Minibinder variants against a Halomonas zhuhanensis ATPase

Target, possibly a single domain of the ATPase: MKIQTFQDLIEWTQQLHAYLAECLKHCATQQEEARAKWLLEYLADHEATLGQTVANFEKQADPKALHTWVYDYLSHVPITPHQACSSPYAEMSFDDISREIFSLHDQVIALYRYLEGRADIPEARELVNELLKLEEHEAMRLAQQINRARDL

Starting binder: RRYETHHALFVYERAGETEADVRRLVVRRLEDEGLRFEILSMSIRDLGEDYSVTAEVRVYEDN

The site comprised a target loop around W69 and Y71 and a helix end running from Y114 to I121. The binder's first strand paired with the loop's backbone, its helix covered the loop's aromatic rings, and its other strands faced target R118, D120 and I121. All structures here were predicted, and every verdict on binding was computed from them rather than measured. Each variant was made from the best design so far, the incumbent.

1. H7S changed a first-strand histidine that lay against target K64 and shared a backbone hydrogen bond with W69. It was a predicted gain for binding and was carried forward. S7 kept the backbone bond and packed against target T68 and I121, although binder Y12 lost hold of target D72. The smaller side chain may have let the strand settle closer.

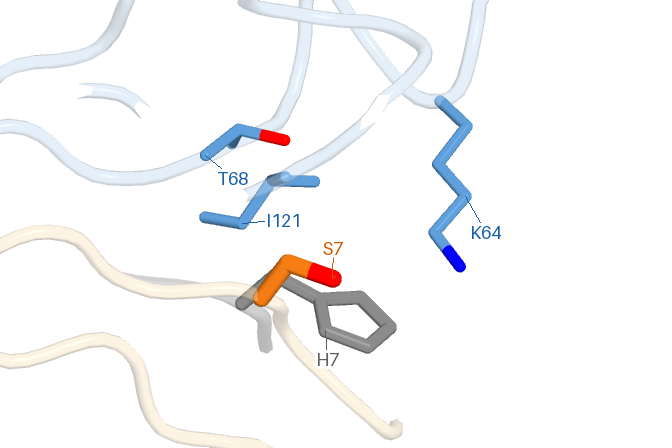
H7S near target K64, T68 and I121, with the old side chain in gray, the new one in orange and target residues in blue. Only one of the repeated predictions is pictured each time, with dashes for its possible hydrogen bonds; the text goes by what most predictions agree on, which may be fewer bonds.

2. D50N, T54D and V59L altered the third strand, where D50 formed a salt bridge with target R118, T54 touched I121 and V59 touched W69. In the prediction, this variant bound far less tightly than the incumbent. N50 only grazed R118, while L59 still met W69. D54 hydrogen-bonded to the backbone of target D120 and I121 but brought its charge close to that of D120. The lost bridge and the repulsion may have outweighed the additions, which included a salt bridge from binder E56 to target K64.

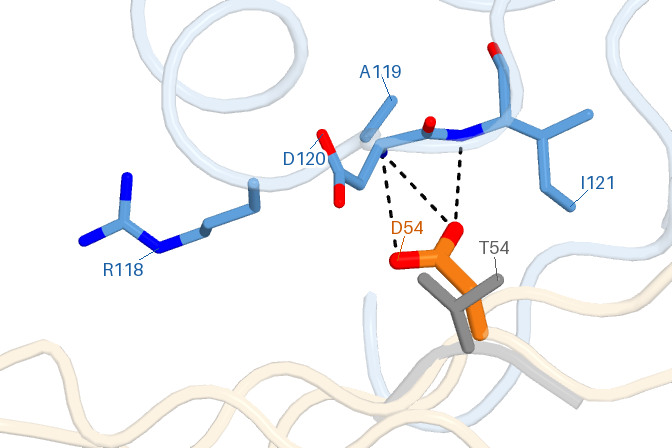
T54D beside target R118, A119, D120 and I121.

3. L30D, E33M and E56V replaced a helix leucine resting on target W69 and two glutamates at the margin, E33 near target K2, I3 and Y71, and E56 near K64. Set against the incumbent, the variant's modelled binding was far inferior. No reliable placement on the target emerged. Putting a carboxylate against tryptophan was a plausible cost, but the changes could not be separated.

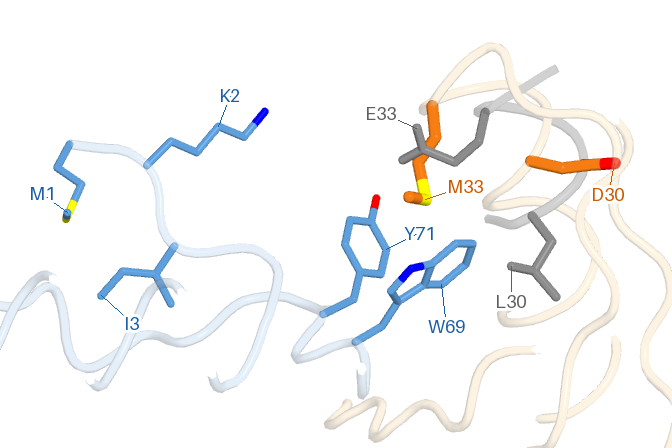
E33M and L30D with target M1, K2, I3, W69 and Y71.

4. A8E, F10Y and E33L changed the first-strand residues lying on target W69 and Y71, respectively, along with the peripheral E33. Relative to the incumbent, the variant was expected to bind much worse. Its position on the target was uncertain, leaving no contacts to interpret. Glutamate may have been too large and polar for alanine's place beside W69.

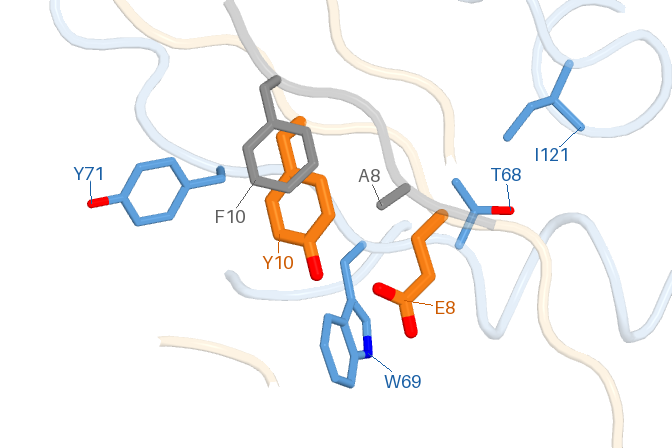
A8E and F10Y among target T68, W69, Y71 and I121.

5. F10Y and D50N revisited the ring on target Y71 and the aspartate paired with target R118. With these changes, predicted affinity decreased. Y10 still lay on Y71, and N50 made a hydrogen bond to R118 in place of the salt bridge. A neutral amide was probably a poorer partner for arginine, though the added tyrosine hydroxyl could also have contributed.

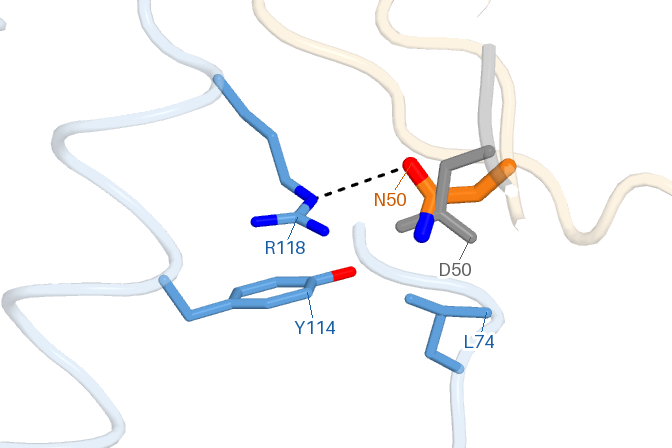
D50N near target L74, Y114 and R118.

6. L9F, E33F and R45W introduced aromatic side chains. L9 had paired with the backbone of target W69 and Y71 while touching R118 and A119, and E33 had made little contact. R45, on the second strand, had bonded to the backbone of target G117 and formed a salt bridge with D120. The combination was a large predicted loss for binding. F9 added target V70 and F33 reached K2, I3 and Y71, but W45 merely brushed D120. The extra packing apparently did not repay the loss of arginine's polar bonds.

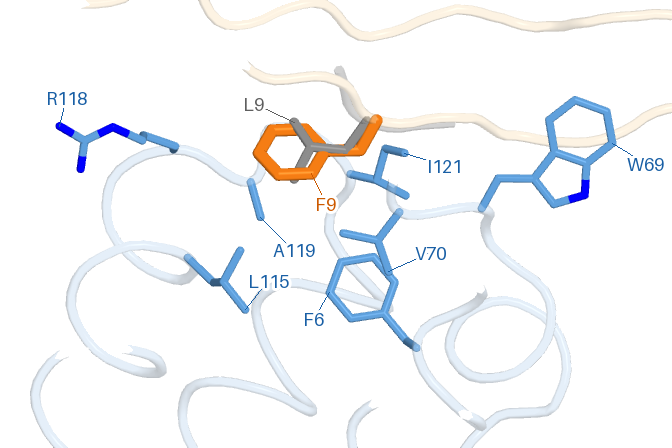
L9F surrounded by target F6, W69, V70, L115, R118, A119 and I121.

7. V11H and S52E changed two strand residues that touched target R118, with S52 also hydrogen-bonded to its backbone. The modelling suggested that the variant would bind far less tightly than the incumbent. It produced no dependable complex. Glutamate might seem a natural partner for arginine, but it may not have fitted where a short serine reached the backbone. Histidine could equally have been responsible.

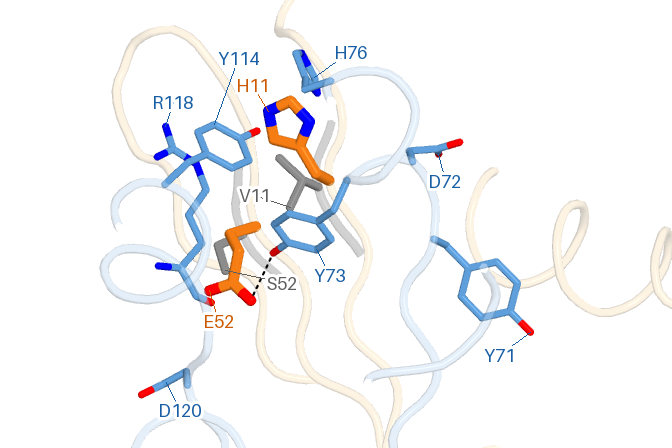
V11H and S52E near target Y71, D72, Y114, R118 and D120.

8. T5I and L9M changed a first-strand threonine with no persistent target contact and the leucine against target R118 and A119. Compared with the incumbent, computed binding was inferior. I5 remained out of contact. M9 kept the backbone pairing and A119 and reached target F6, but gave up R118, while binder S7 lost target I121. Branched leucine may have filled this space better than flexible methionine.

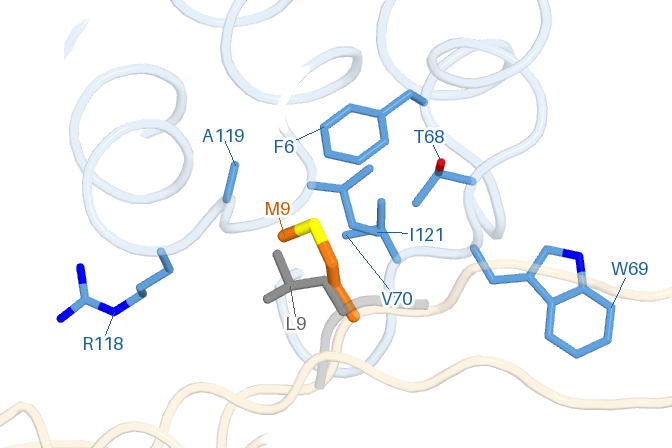
L9M with target F6, V70, R118, A119 and I121.

9. R29H, R45I and V59A shortened the helix arginine on target Y71, the arginine bonded to G117 and D120, and the valine on W69. The variant was predicted to bind much worse than the incumbent. H29 still met Y71, but I45 only packed against D120 and A59 scarcely reached W69. Losing the polar bonds at position 45 and some cover over the tryptophan could both have mattered.

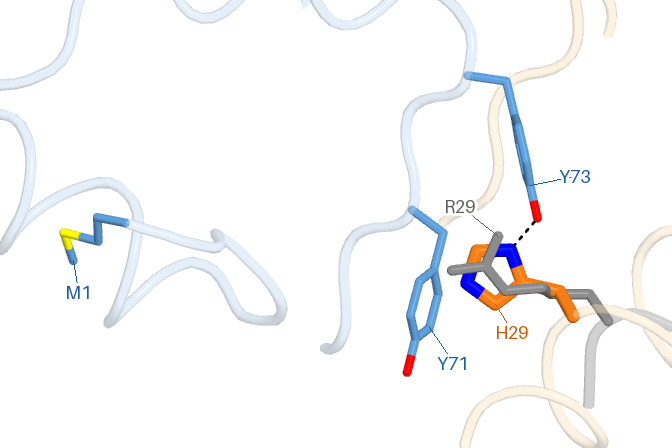
R29H beside target M1, Y71 and Y73.

10. V11I and L47M changed a first-strand residue and a loop residue, both resting on target R118. Predicted affinity increased, and both changes entered the incumbent. I11 packed against target Y114 as well as R118 and made a backbone hydrogen bond with Y71. M47 stayed on R118, and binder E49 gained a salt bridge to it. Isoleucine's extra carbon probably improved the fit, although neither change was tried alone.

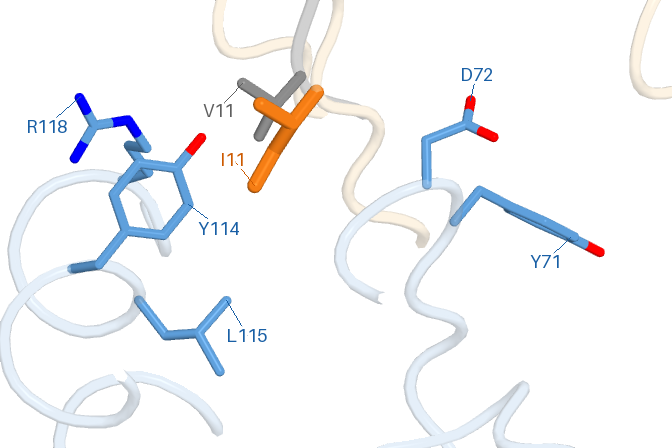
V11I among target Y71, D72, Y114, L115 and R118.

11. I11D replaced the isoleucine that lay against target Y114 and R118 and bonded to the Y71 backbone. It was a large loss for modelled binding. D11 touched target Y73 and hydrogen-bonded to Y114, but lost the R118 packing and the backbone bond. Binder L9 picked up contacts, while the E49 salt bridge and a bond from S7 to target K64 disappeared. This single change suggested that position 11 needed a nonpolar side chain, even beside an arginine.

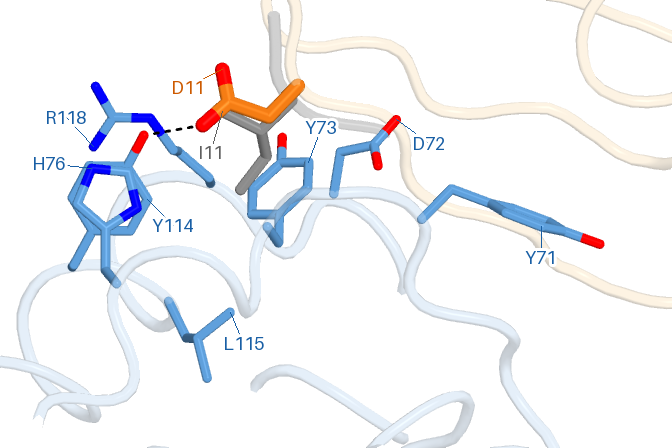
I11D near target Y71, Y73, Y114 and R118.

12. E49S removed the loop glutamate that formed a salt bridge with target R118. Taken alone, it was expected to leave binding about as tight as before, and the incumbent kept E49. S49 hardly reached R118. The bridge seemed dispensable, perhaps because binder D50 already paired with the same arginine.

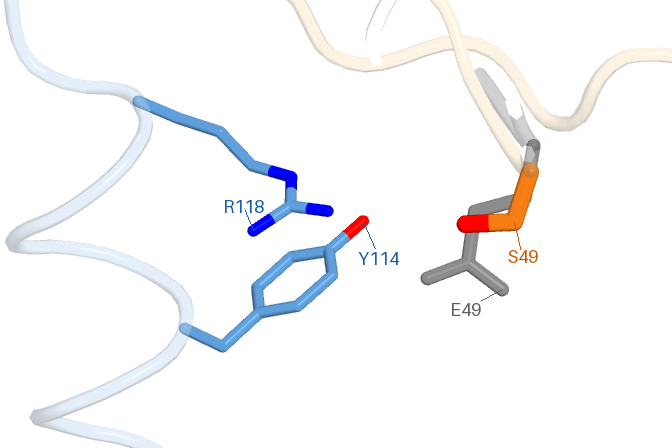
E49S beside target Y114 and R118.

13. S52Y replaced the third-strand serine that touched target R118 and hydrogen-bonded to its backbone. Set against the incumbent, its predicted binding was far inferior. The binder could no longer be placed with confidence. As with the glutamate in variant 7, a larger side chain probably could not fit or reproduce serine's short bond, and here no other change shared the blame.

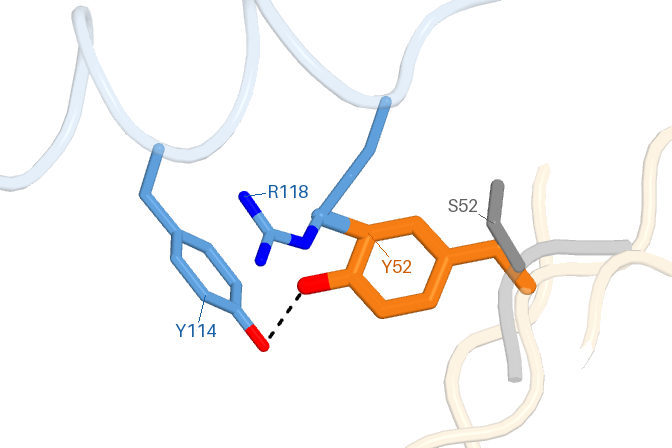
S52Y beside target Y114 and R118.

14. F10L, E17R and E33D changed the ring on target Y71, a loop residue without lasting target contact, and the helix glutamate that skimmed target Q4 and Y71. Relative to the incumbent, the variant was predicted to bind better, and all three changes were kept. L10 still lay on Y71, and R17 stayed out of contact. D33 hydrogen-bonded to Y71 and, along with binder L35, packed against target I3, although I11 lost its backbone bond to Y71. The shorter acid may have been better placed for the tyrosine, but its share of the gain was not isolated.

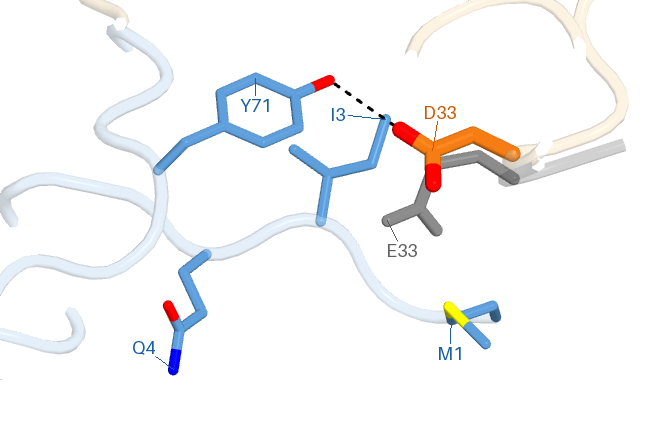
E33D with target M1, I3, Q4 and Y71.

15. E49M and D50K removed both acids paired with target R118, of which D50 also hydrogen-bonded to target Y114. With the two changes, expected affinity fell sharply. No convincing bound arrangement was found. Since E49S had been tolerated, the likelier cause was lysine's positive charge beside R118, possibly compounded by losing both acids at once.

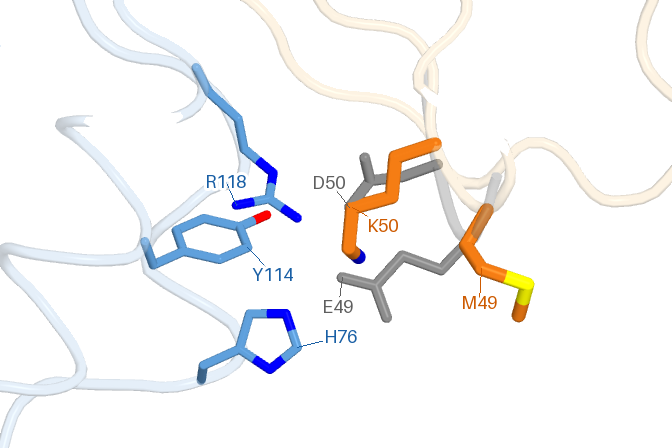
D50K and E49M near target H76, Y114 and R118.

16. L30M changed the helix leucine on target W69. It was roughly neutral for predicted binding, and the incumbent retained L30. M30 covered the same ring, suggesting that either hydrophobic side chain could serve, whereas the aspartate in variant 3 may not have.

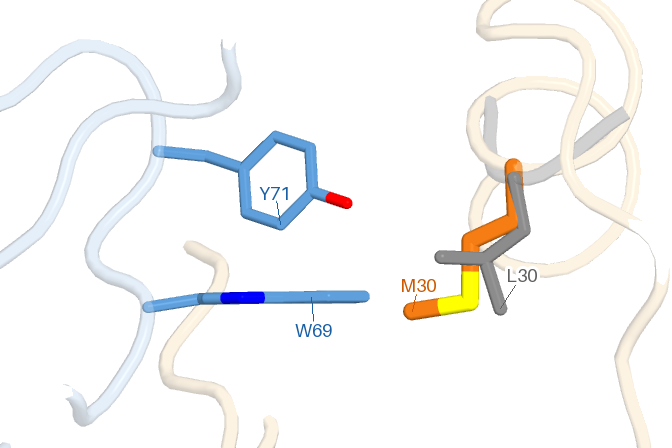
L30M beside target W69 and Y71.

The best design was variant 14, carrying H7S, F10L, V11I, E17R, E33D and L47M. Its modelled interface was confident, and its predicted binding was far better than that of the starting binder.

Final binder: RRYETHSALLIYERAGRTEADVRRLVVRRLEDDGLRFEILSMSIRDMGEDYSVTAEVRVYEDN

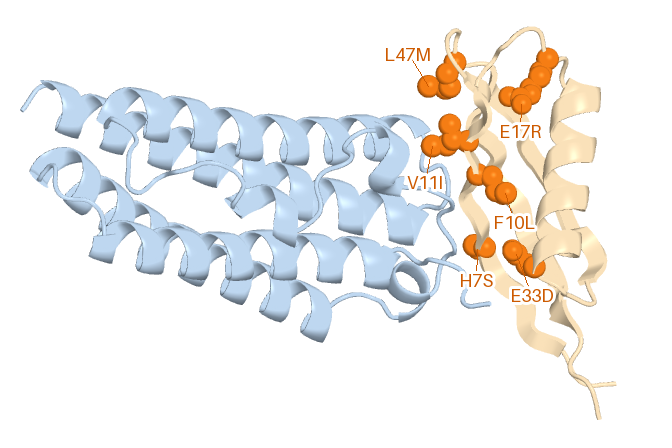
The final complex, with the target in pale blue, the binder in pale orange and side chains that differ from the start as orange spheres.

The predictions favored a binder whose first strand paired with the backbone of target W69 and Y71 through positions 7 and 9, with a small serine at 7 and leucine at 9. Target W69 was best served by largely nonpolar cover from binder A8, L35, V57, V59 and leucine or methionine at 30, together with a hydrogen bond from H6. Target Y71 was held by binder L10, R29 and a short acid at 33.

Around target R118, the favored binder offered nonpolar packing at 11 and 47, a small hydrogen-bonding serine at 52 and aspartate at 50, while the acid at 49 was optional. Binder R45 supplied the bonds to target G117 and D120. The clearest things to avoid, each shown by a single change, were an acid at 11 and a bulky ring at 52. Combined changes also argued, less directly, against neutralizing or reversing the charge at 50, replacing R45 with a hydrophobic residue, and placing acids against target W69 or D120.